A binder for this site on a NUDIX hydrolase from Bacteroidota faces a mixed chemical problem. Nonpolar and aromatic side chains lie beside acidic and basic ones, so covering the oily parts also means accommodating the nearby charges. The binder is a 120-residue nanobody. Every structure and binding effect described here comes from computation, not from measurement.

Target sequence, possibly one domain of the enzyme: MSNKGRFVLRVYGIGIHEGRILVTDEFWYGMPMTKFPGGGLEFGESTLDCLNRECMEELGQEVDVLDHFYTTDIFQQTLFVENMQLISIYYIIKFSNPTAIAANTKPFDFAMKNGNMAPRWIPLENFSDDDLTLPIDKIVAKKVAESQNKYAKAADSRSSAADF

Starting nanobody: QVQLQESGGGSVQAGGSLRLSCVASGSISNIKRMDWYRQAPGKQRELVAGINRKGITYYGDFVKGRFTISRDNAKNTVYLQMDSLKPEDTAVYYCAANVADDLTGLRTYWGHGTQVTVSS

In silico complex, binder last:
């Protein structure tokens, strides 16, 4: 029996406020990573419970889950645990109190110790898959950037005096 | 596959400077981030500095402004300028390239390391 492997389920939120998307800078396993807010699903909770628990831990607030965005549709092992297959679920979220999030302006502006993390806002016009570290997050970032780039181009066809 | 070749290590007196270089070759278009790590005898490997494709840099806490990472995209090279060196900076310094791989997640390629020795 079995070295077949096991699943880990992770749940993340895509939250945009005033033209900025929220990410989390984190330090784990001796390396820096940038991810979306969220984390591992625990037995006995829904994916929505998980996302709210993780957002309370990381952001100090719960969120409104508005819609599903993406679920992993490729095979992906986790980086740090052998025989562990990753399935990640992404929701569109709305923050209850976005201005209260203690977000950094500088990437990784915390002590580089395992377990440390800080949220950071990224302007959507500058957002790309290069802002995220792991492959599934990069797929999601591309999908978000493509959607926002399409709408940004439509806005740019007007006068651009407010374009910062 | 990515190959990394480090250079620039050596011996200096405390307060001195060294510049480390790491040249990447092979499948370099997939490199998402380049880092420097160090390991002293009996200690765990620790992050020194890193730089991503957008030019965002980050540093280990012990650096305290003494080191600067930079890159030359035309040469596929990252540099670590190390100033105000202290004896506790003595370690083997490793270049690492991080490749996001759709099948395996994140793969890290390591150089062989270059020795830095700082005398009091």
């Amino acid at each position: 029996m079995s070295n077949k492997g096991r699943f880990v389920l992770r749940v993340y939120g895509i939250g945009i406020h005033e033209g900025r998307i929220l990410v989390t800078d984190e330090f784990w396993y001796g390396m820096p990573m940038t991810k979306f807010p969220g984390g591992g699903l625990e037995f006995g909770e829904s994916t929505l419970d998980c996302l709210n628990r993780e957002c309370m831990e990381e952001l100090g607030q719960e969120v409104d889950v508005l819609d599903h965005f993406y679920t992993t549709d490729i095979f992906q092992q986790t980086l740090f645990v052998e025989n562990m297959q990753l399935i990640s679920i992404y929701y569109i979220i709305k923050f209850s109190n976005p201005t209260a999030i203690a977000a950094n302006t500088k990437p990784f502006d915390f002590a580089m110790k395992n377990g440390n993390m800080a949220p950071r806002w990224i302007p959507l016009e500058n957002f790309s898959d290069d802002d995220l570290t792991l492959p599934i997050d990069k797929i999601v970032a591309k999908k978000v950037a493509e959607s926002q780039n399409k709408y940004a181009k439509a806005a740019d066809s007007r006068s651009s005096a407010a374009d910062f | 596959q990515v190959q990394l070749q480090e250079s620039g290590g050596g011996s200096v007196q405390a307060g001195g400077s060294l510049r480390l270089s790491c040249v990447a070759s092979g499948s370099i278009s997939n490199i998402k981030r380049m880092d420097w790590y160090r390991q002293a005898p009996g200690k765990q490997r620790e992050l020194v500095a890193g730089i991503n494709r957008k030019g965002i840099t980050y540093y280990g806490d012990f650096v305290k402004g003494r080191f600067t990472i930079s890159r030359d995209n035309a040469k596929n090279t990252v540099y670590l300028q190390m100033d105000s060196l202290k004896p506790e900076d003595t370690a083997v310094y490793y270049c690492a390239a991080n490749v996001a791989d759709d099948l395996t997640g994140l793969r890290t390629y390591w150089g062989h390391g270059t020795q830095v020795t700082v005398s009091s």

Numbering runs sequentially along each chain and follows no antibody scheme. Each round makes its swaps in the baseline, the best nanobody so far.

Round 1 swaps Lys54 to Asp, Asn98 to Arg and Leu106 to Thr. In CDR2, Lys54 forms a salt bridge with target Asp131, lies against Asp130 and hydrogen-bonds to the Asn126 backbone. In CDR3, Asn98 grazes target Met31, while Leu106 rests on target Met31, Leu79 and Leu134. The variant scores far below the baseline, with no reliable placement on the target. An acid facing acids and a smaller, polar residue on an oily patch are both plausible causes.

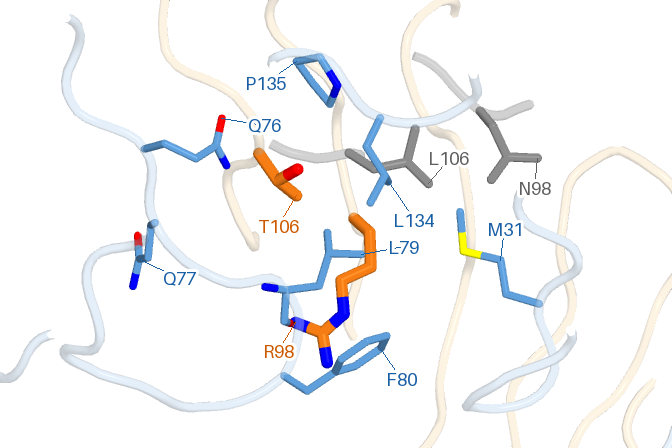
Leu106 to Thr and Asn98 to Arg near target Met31, Leu79 and Leu134, with old side chains gray, new ones orange and target residues blue. In every panel, a dashed line is a polar contact in that particular model; the description keeps to bonds found in a majority of the models.

Round 2 swaps Arg53 to Lys and Tyr58 to Asp, both in CDR2. Arg53 makes a salt bridge with target Asp130, and Tyr58 lies against target Pro32 and Phe108. Predicted binding is far worse, and the complex is uncertain. Lysine keeps the positive charge, so the likelier problem is a short acid replacing a ring between nonpolar neighbors.

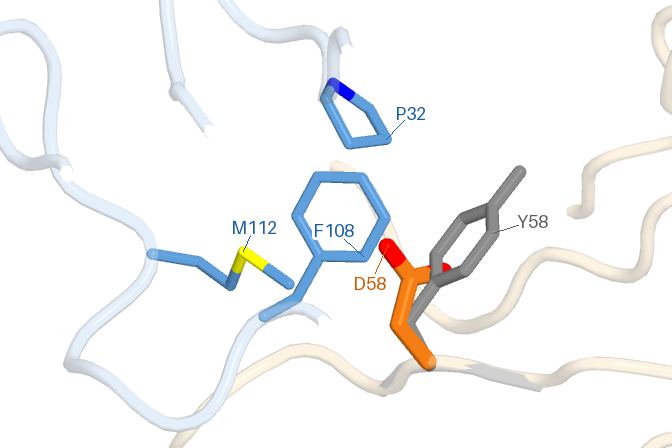
Tyr58 to Asp by target Pro32, Phe108 and Met112, with the variant laid onto the earlier pose.

Round 3 pairs Arg53 to Lys with Leu106 to Trp, changing the partner of target Asp130 and the residue covering target Met31, Leu79 and Leu134. It scores about level with the baseline, which stays. Lys53 still touches Asp130 but loses the salt bridge. Trp106 keeps the leucine's contacts and adds target Pro135, while binder Asp102 gains contact with target Ile139 and a salt bridge to Lys142. Gains and losses may cancel.

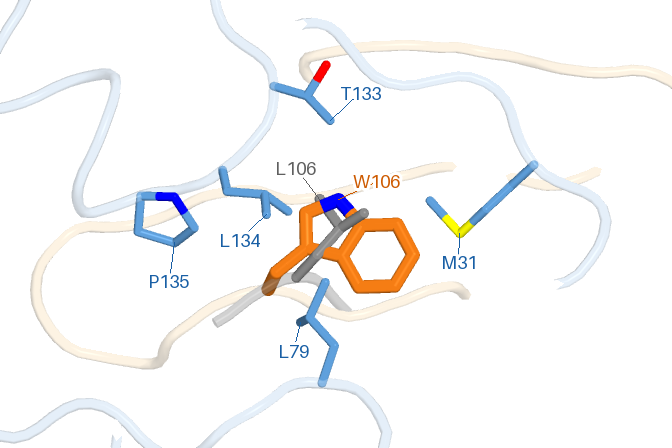
Leu106 to Trp among target Met31, Leu79, Leu134 and Pro135.

Round 4 takes Arg33 to Gln and Lys54 to Asn. Arg33, in CDR1, lies against target Pro32 and hydrogen-bonds to its backbone, while Lys54 pairs with target Asp131. The swaps are expected to hurt badly, and no dependable complex emerges. Both replace a long cation with a shorter neutral amide, and either could be responsible.

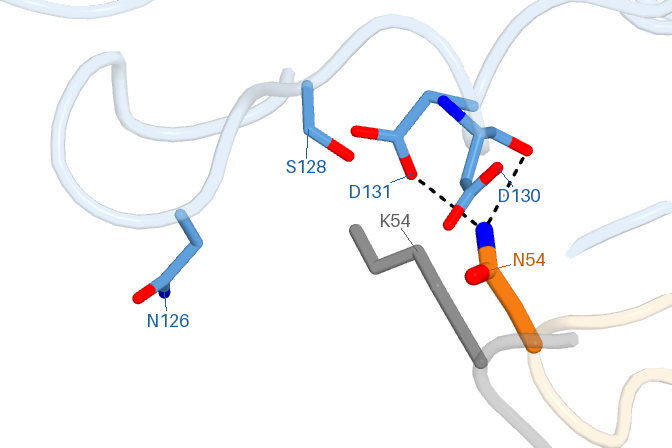
Lys54 to Asn near target Asn126, Asp130 and Asp131.

Round 5 swaps Leu103 to Arg and Gly105 to Lys in CDR3. Leu103 only brushes target Phe75, Gln76 and Gln77, and Gly105 only brushes target Gln76 and Pro135. This variant scores above the baseline and replaces it. Lys105 hydrogen-bonds to target Gln77, Arg103 lightly touches target Ile74, and binder Asp102 forms a salt bridge with target Lys142. Long polar side chains may suit this loosely engaged stretch, though neither swap is tested alone.

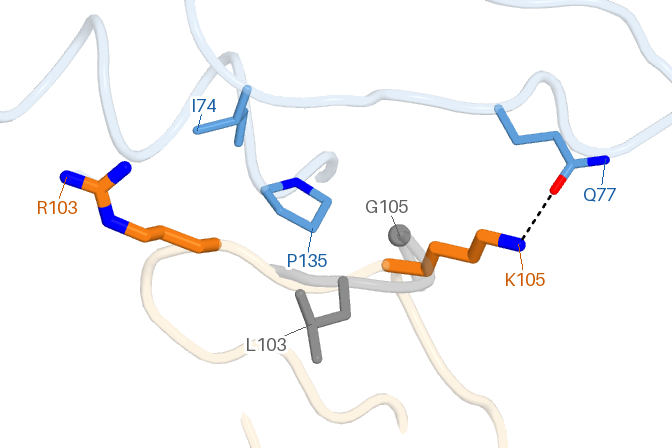
Leu103 to Arg and Gly105 to Lys near target Ile74, Gln77 and Pro135, with the old binder laid onto the new pose.

Round 6 changes Arg33 to Tyr and Thr104 to Ile. Arg33 holds the backbone of target Pro32, whereas Thr104 just grazes target Pro135. The result falls far below the baseline and cannot be placed with confidence. A rigid ring probably cannot reproduce the arginine's hydrogen bond, but the isoleucine may contribute too.

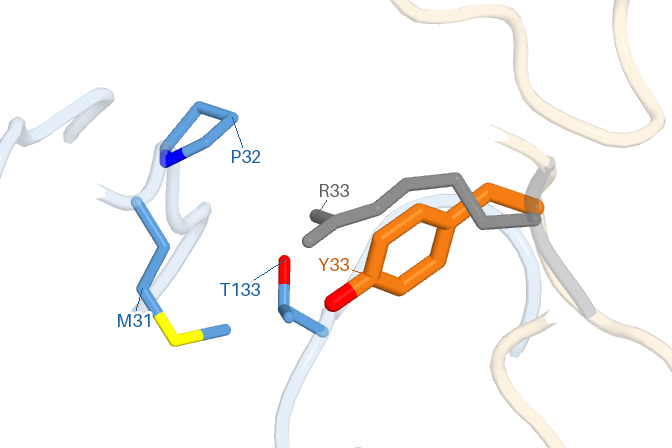
Arg33 to Tyr beside target Met31, Pro32 and Thr133.

Round 7 combines Arg33 to Phe with Arg53 to Lys, at the contacts with target Pro32 and Asp130 respectively. The nanobody is predicted to bind far worse, with its position unresolved. Since Lys53 is tolerated alongside Trp106 in round 3, suspicion falls on Phe33, whose side chain cannot donate a hydrogen bond.

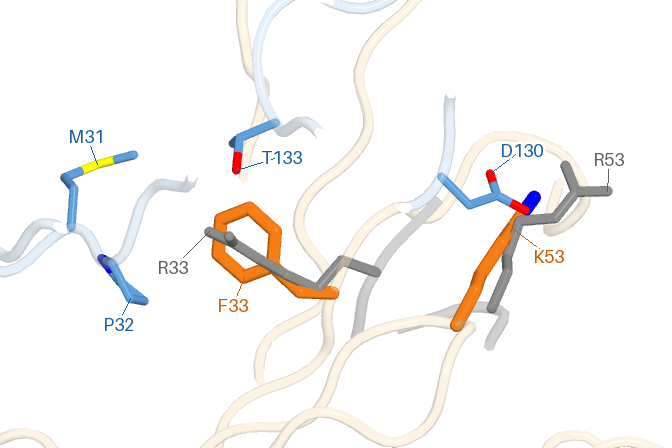
Arg33 to Phe and Arg53 to Lys near target Pro32 and Asp130.

Round 8 swaps Lys32 to Gln in CDR1, plus Ala100 to Leu and Asp102 to Thr in CDR3. Lys32 and Ala100 both touch target Lys138, and Asp102 pairs with target Lys142. The set is expected to help and becomes the baseline. Gln32 hydrogen-bonds to Lys138, Leu100 settles against target Pro135, and Thr102 has no lasting contact. Binder Ile56 gains target Phe108, while binder Asp61 loses some contact with target Met112. Replacing a lysine-lysine encounter with a hydrogen bond, and adding nonpolar surface by the proline, may together outweigh the lost salt bridge.

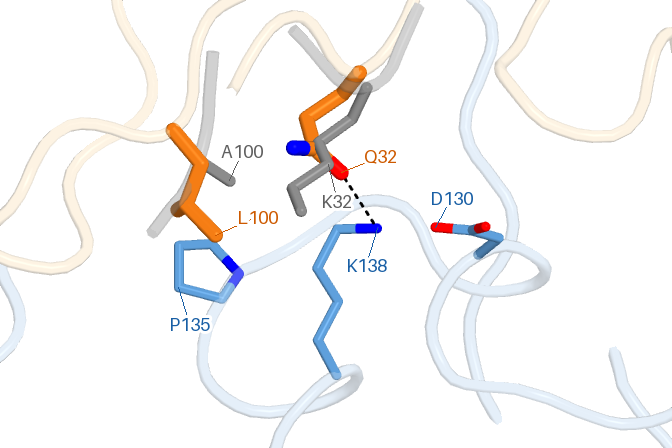
Lys32 to Gln and Ala100 to Leu beside target Pro135 and Lys138.

Round 9 takes Arg33 to Lys and Arg53 to Tyr, replacing the partners of target Pro32 and Asp130. It scores far below the baseline and yields no trustworthy arrangement. Tyrosine cannot form the salt bridge, and lysine keeps the charge at 33 but lacks arginine's broad hydrogen-bonding group. Either loss could matter.

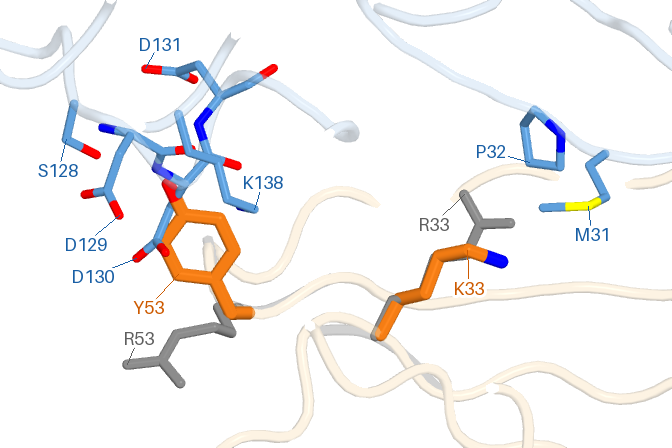
Arg53 to Tyr and Arg33 to Lys near target Asp130 and Pro32, with the variant laid onto the earlier pose.

Round 10 swaps Arg53 to His, Tyr58 to Thr and Leu106 to Val. Arg53 pairs with target Asp130, Tyr58 covers target Pro32, Phe108 and Met112, and Leu106 now meets target Thr133, Leu134 and Pro135. The prediction is for much worse binding, with no settled docking. All three replacements are smaller and may fall short of their partners.

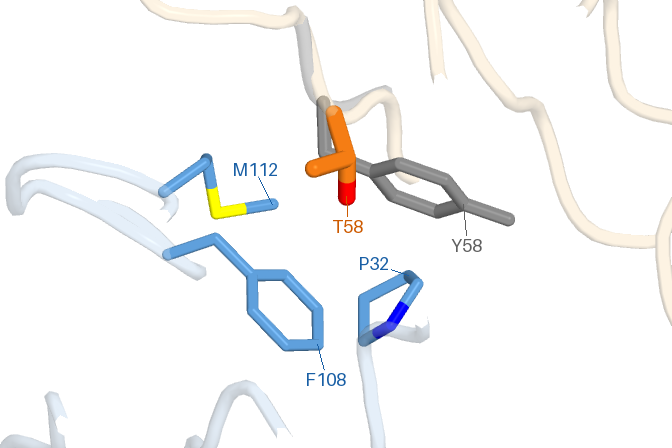
Tyr58 to Thr by target Pro32, Phe108 and Met112, with the variant laid onto the earlier pose.

Round 11 changes Met34 to Thr, Asn52 to Arg and Leu106 to Met. Met34, in CDR1, has no stable target contact, Asn52 in CDR2 grazes target Asp130, and Leu106 lies on target Thr133, Leu134 and Pro135. The variant scores below the baseline. Arg52 hydrogen-bonds to the target's Thr34 but comes close to target Arg120, a like charge. Met106 keeps only Pro135, the binder's new Thr34 stays out of contact, and binder Arg33 loses hold of target Pro32. Repulsion and thinner packing may both contribute.

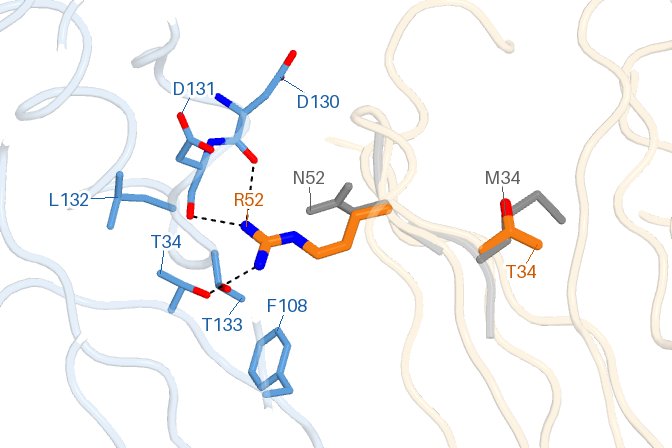
Asn52 to Arg and Met34 to Thr, with target Thr34, Phe108 and Asp130 among the residues drawn.

Round 12 swaps Asn98 to Leu and Asp101 to Val in CDR3. Asn98 skims target Met31, and Asp101 has no persistent partner. This pair is predicted to bind better and is carried forward. Leu98 only skims target Met31 and Thr133, and Val101 remains out of contact. Elsewhere, binder Asp61 regains its packing with target Met112, and binder Arg103 meets target Ile139. The swapped residues' own contacts do not explain the gain, which may come through the loop's shape.

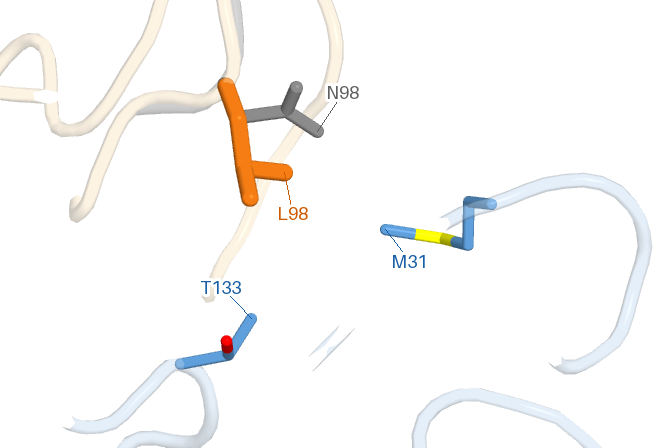
Asn98 to Leu near target Met31 and Thr133.

Round 13 takes Gln32 to Ile and Leu106 to Tyr. Gln32 hydrogen-bonds to target Lys138, and Leu106 sits on target Leu79, Leu134 and Pro135. The outcome is far below the baseline. Ile32 touches Lys138 without the hydrogen bond. Tyr106 keeps the leucine's contacts and bonds to the backbone of target Thr133 and Leu134. However, binder Tyr37 loses its bond to the target Gly30 backbone, and binder Arg103 leaves target Ile139. The new bonds may come at the expense of the wider fit.

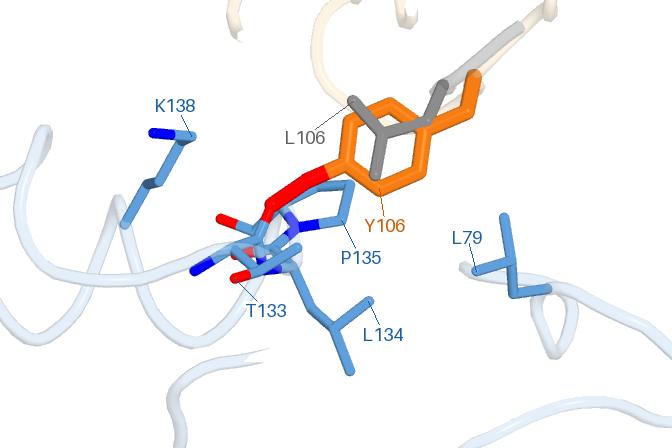
Leu106 to Tyr among target Leu79, Thr133, Leu134 and Pro135.

Round 14 swaps Tyr59 to Trp and Leu106 to Phe. Tyr59, in CDR2, brushes target Met112, while Leu106 covers target Leu79, Leu134 and Pro135. Together the swaps are expected to hurt. Both new rings keep the same partners, but the backbone of binder Thr104 loses a hydrogen bond to target Gln76. CDR3 may shift a little, although bulk alone is a doubtful explanation given Trp106 in round 3.

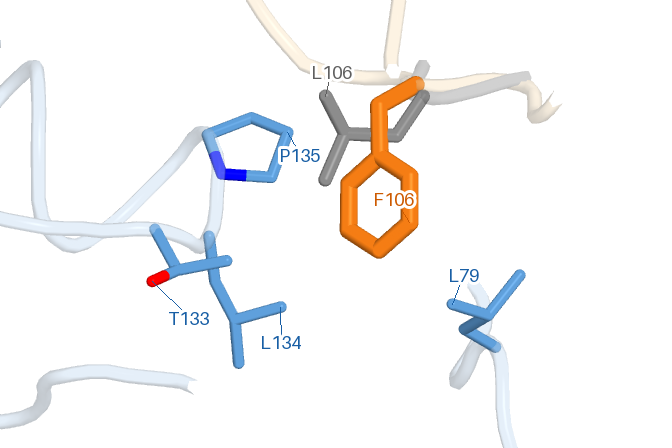
Leu106 to Phe against target Leu79, Leu134 and Pro135.

Round 15 changes Arg53 to Thr and Leu106 to Arg. Arg53 is the salt-bridge partner of target Asp130, and Leu106 rests on target Leu79, Leu134 and Pro135. Modelled binding is far worse, and the placement is unreliable. The pair removes a charge beside an acid and puts one on a nonpolar patch, both likely costs.

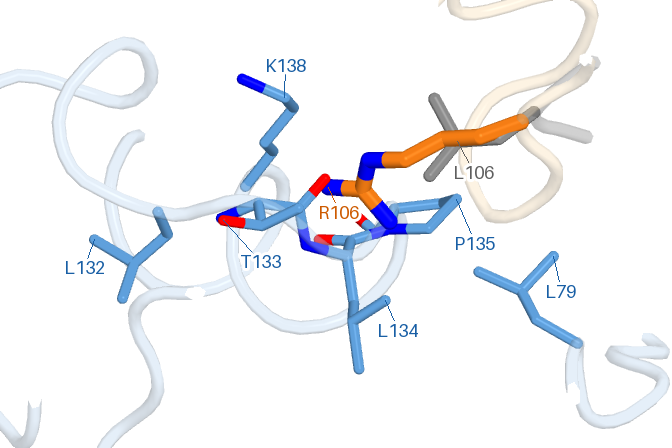
Leu106 to Arg near target Leu79, Leu134, Pro135 and Lys138, with the variant laid onto the earlier pose.

Round 16 swaps Ile56 to Thr and Leu100 to Phe. Ile56, in CDR2, touches target Pro107, and Leu100 touches target Pro135. The variant scores about the same as the baseline and is not adopted. Both contacts survive, and Phe100 adds target Lys138. Binder Leu47, Asn52 and Tyr58 gain contacts, while binder Asp61 loses target Met112 and binder Arg103 loses target Ile139. The changes appear to offset each other.

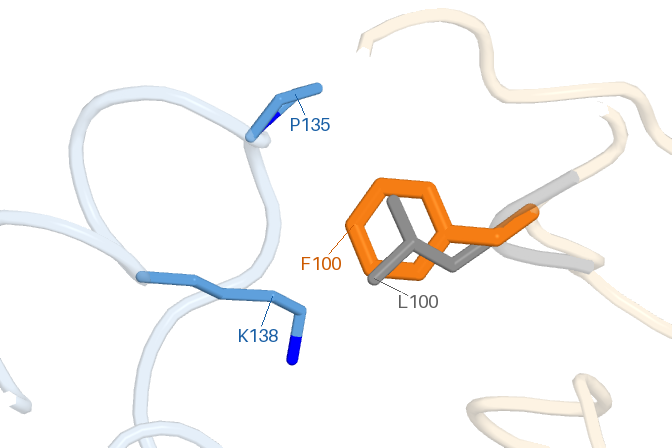
Leu100 to Phe beside target Pro135 and Lys138.

The best design is the round 12 baseline, which scores far above the start and has a confidently predicted interface. It carries Lys32 to Gln, Asn98 to Leu, Ala100 to Leu, Asp101 to Val, Asp102 to Thr, Leu103 to Arg and Gly105 to Lys.

Final nanobody: QVQLQESGGGSVQAGGSLRLSCVASGSISNIQRMDWYRQAPGKQRELVAGINRKGITYYGDFVKGRFTISRDNAKNTVYLQMDSLKPEDTAVYYCAALVLVTRTKLRTYWGHGTQVTVSS

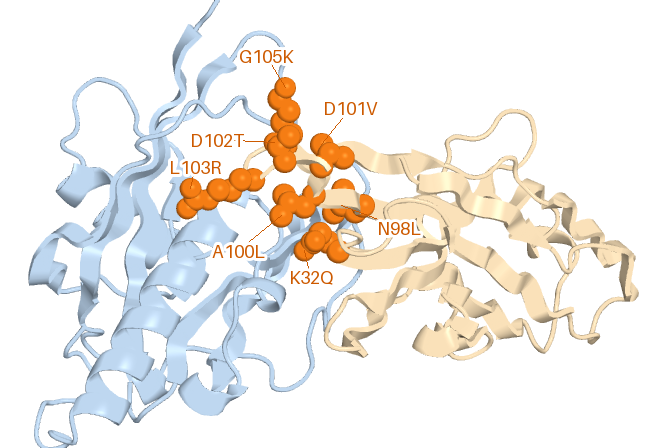
The whole final complex, with the target pale blue, the binder pale orange and side chains that differ from the start as orange spheres.

For this target, the predictions favor keeping binder Arg33 against target Pro32, Arg53 and Lys54 facing target Asp130 and Asp131, and the Tyr58 ring over target Pro32, Phe108 and Met112. Leucine suits position 106, on target Leu79, Leu134 and Pro135, although tryptophan with Lys53 scores level in an earlier baseline. The binder's framework also takes part: Tyr37 bonds to the target Gly30 backbone, Leu47 lies on target Phe27 and Pro32, and Asp61 holds target Ala111 and Met112.

The predicted gains come with a neutral hydrogen-bond partner at 32 for target Lys138, a larger nonpolar residue at 100 for target Pro135, long basic residues at 103 and 105, and nonpolar ones at 98 and 101. The predictions argue against replacing Arg33, removing positive charge from 53 or 54, shrinking 58, putting a small or charged residue at 106, or bringing a cation near target Arg120. Because every round combines swaps, each single-position preference remains an inference.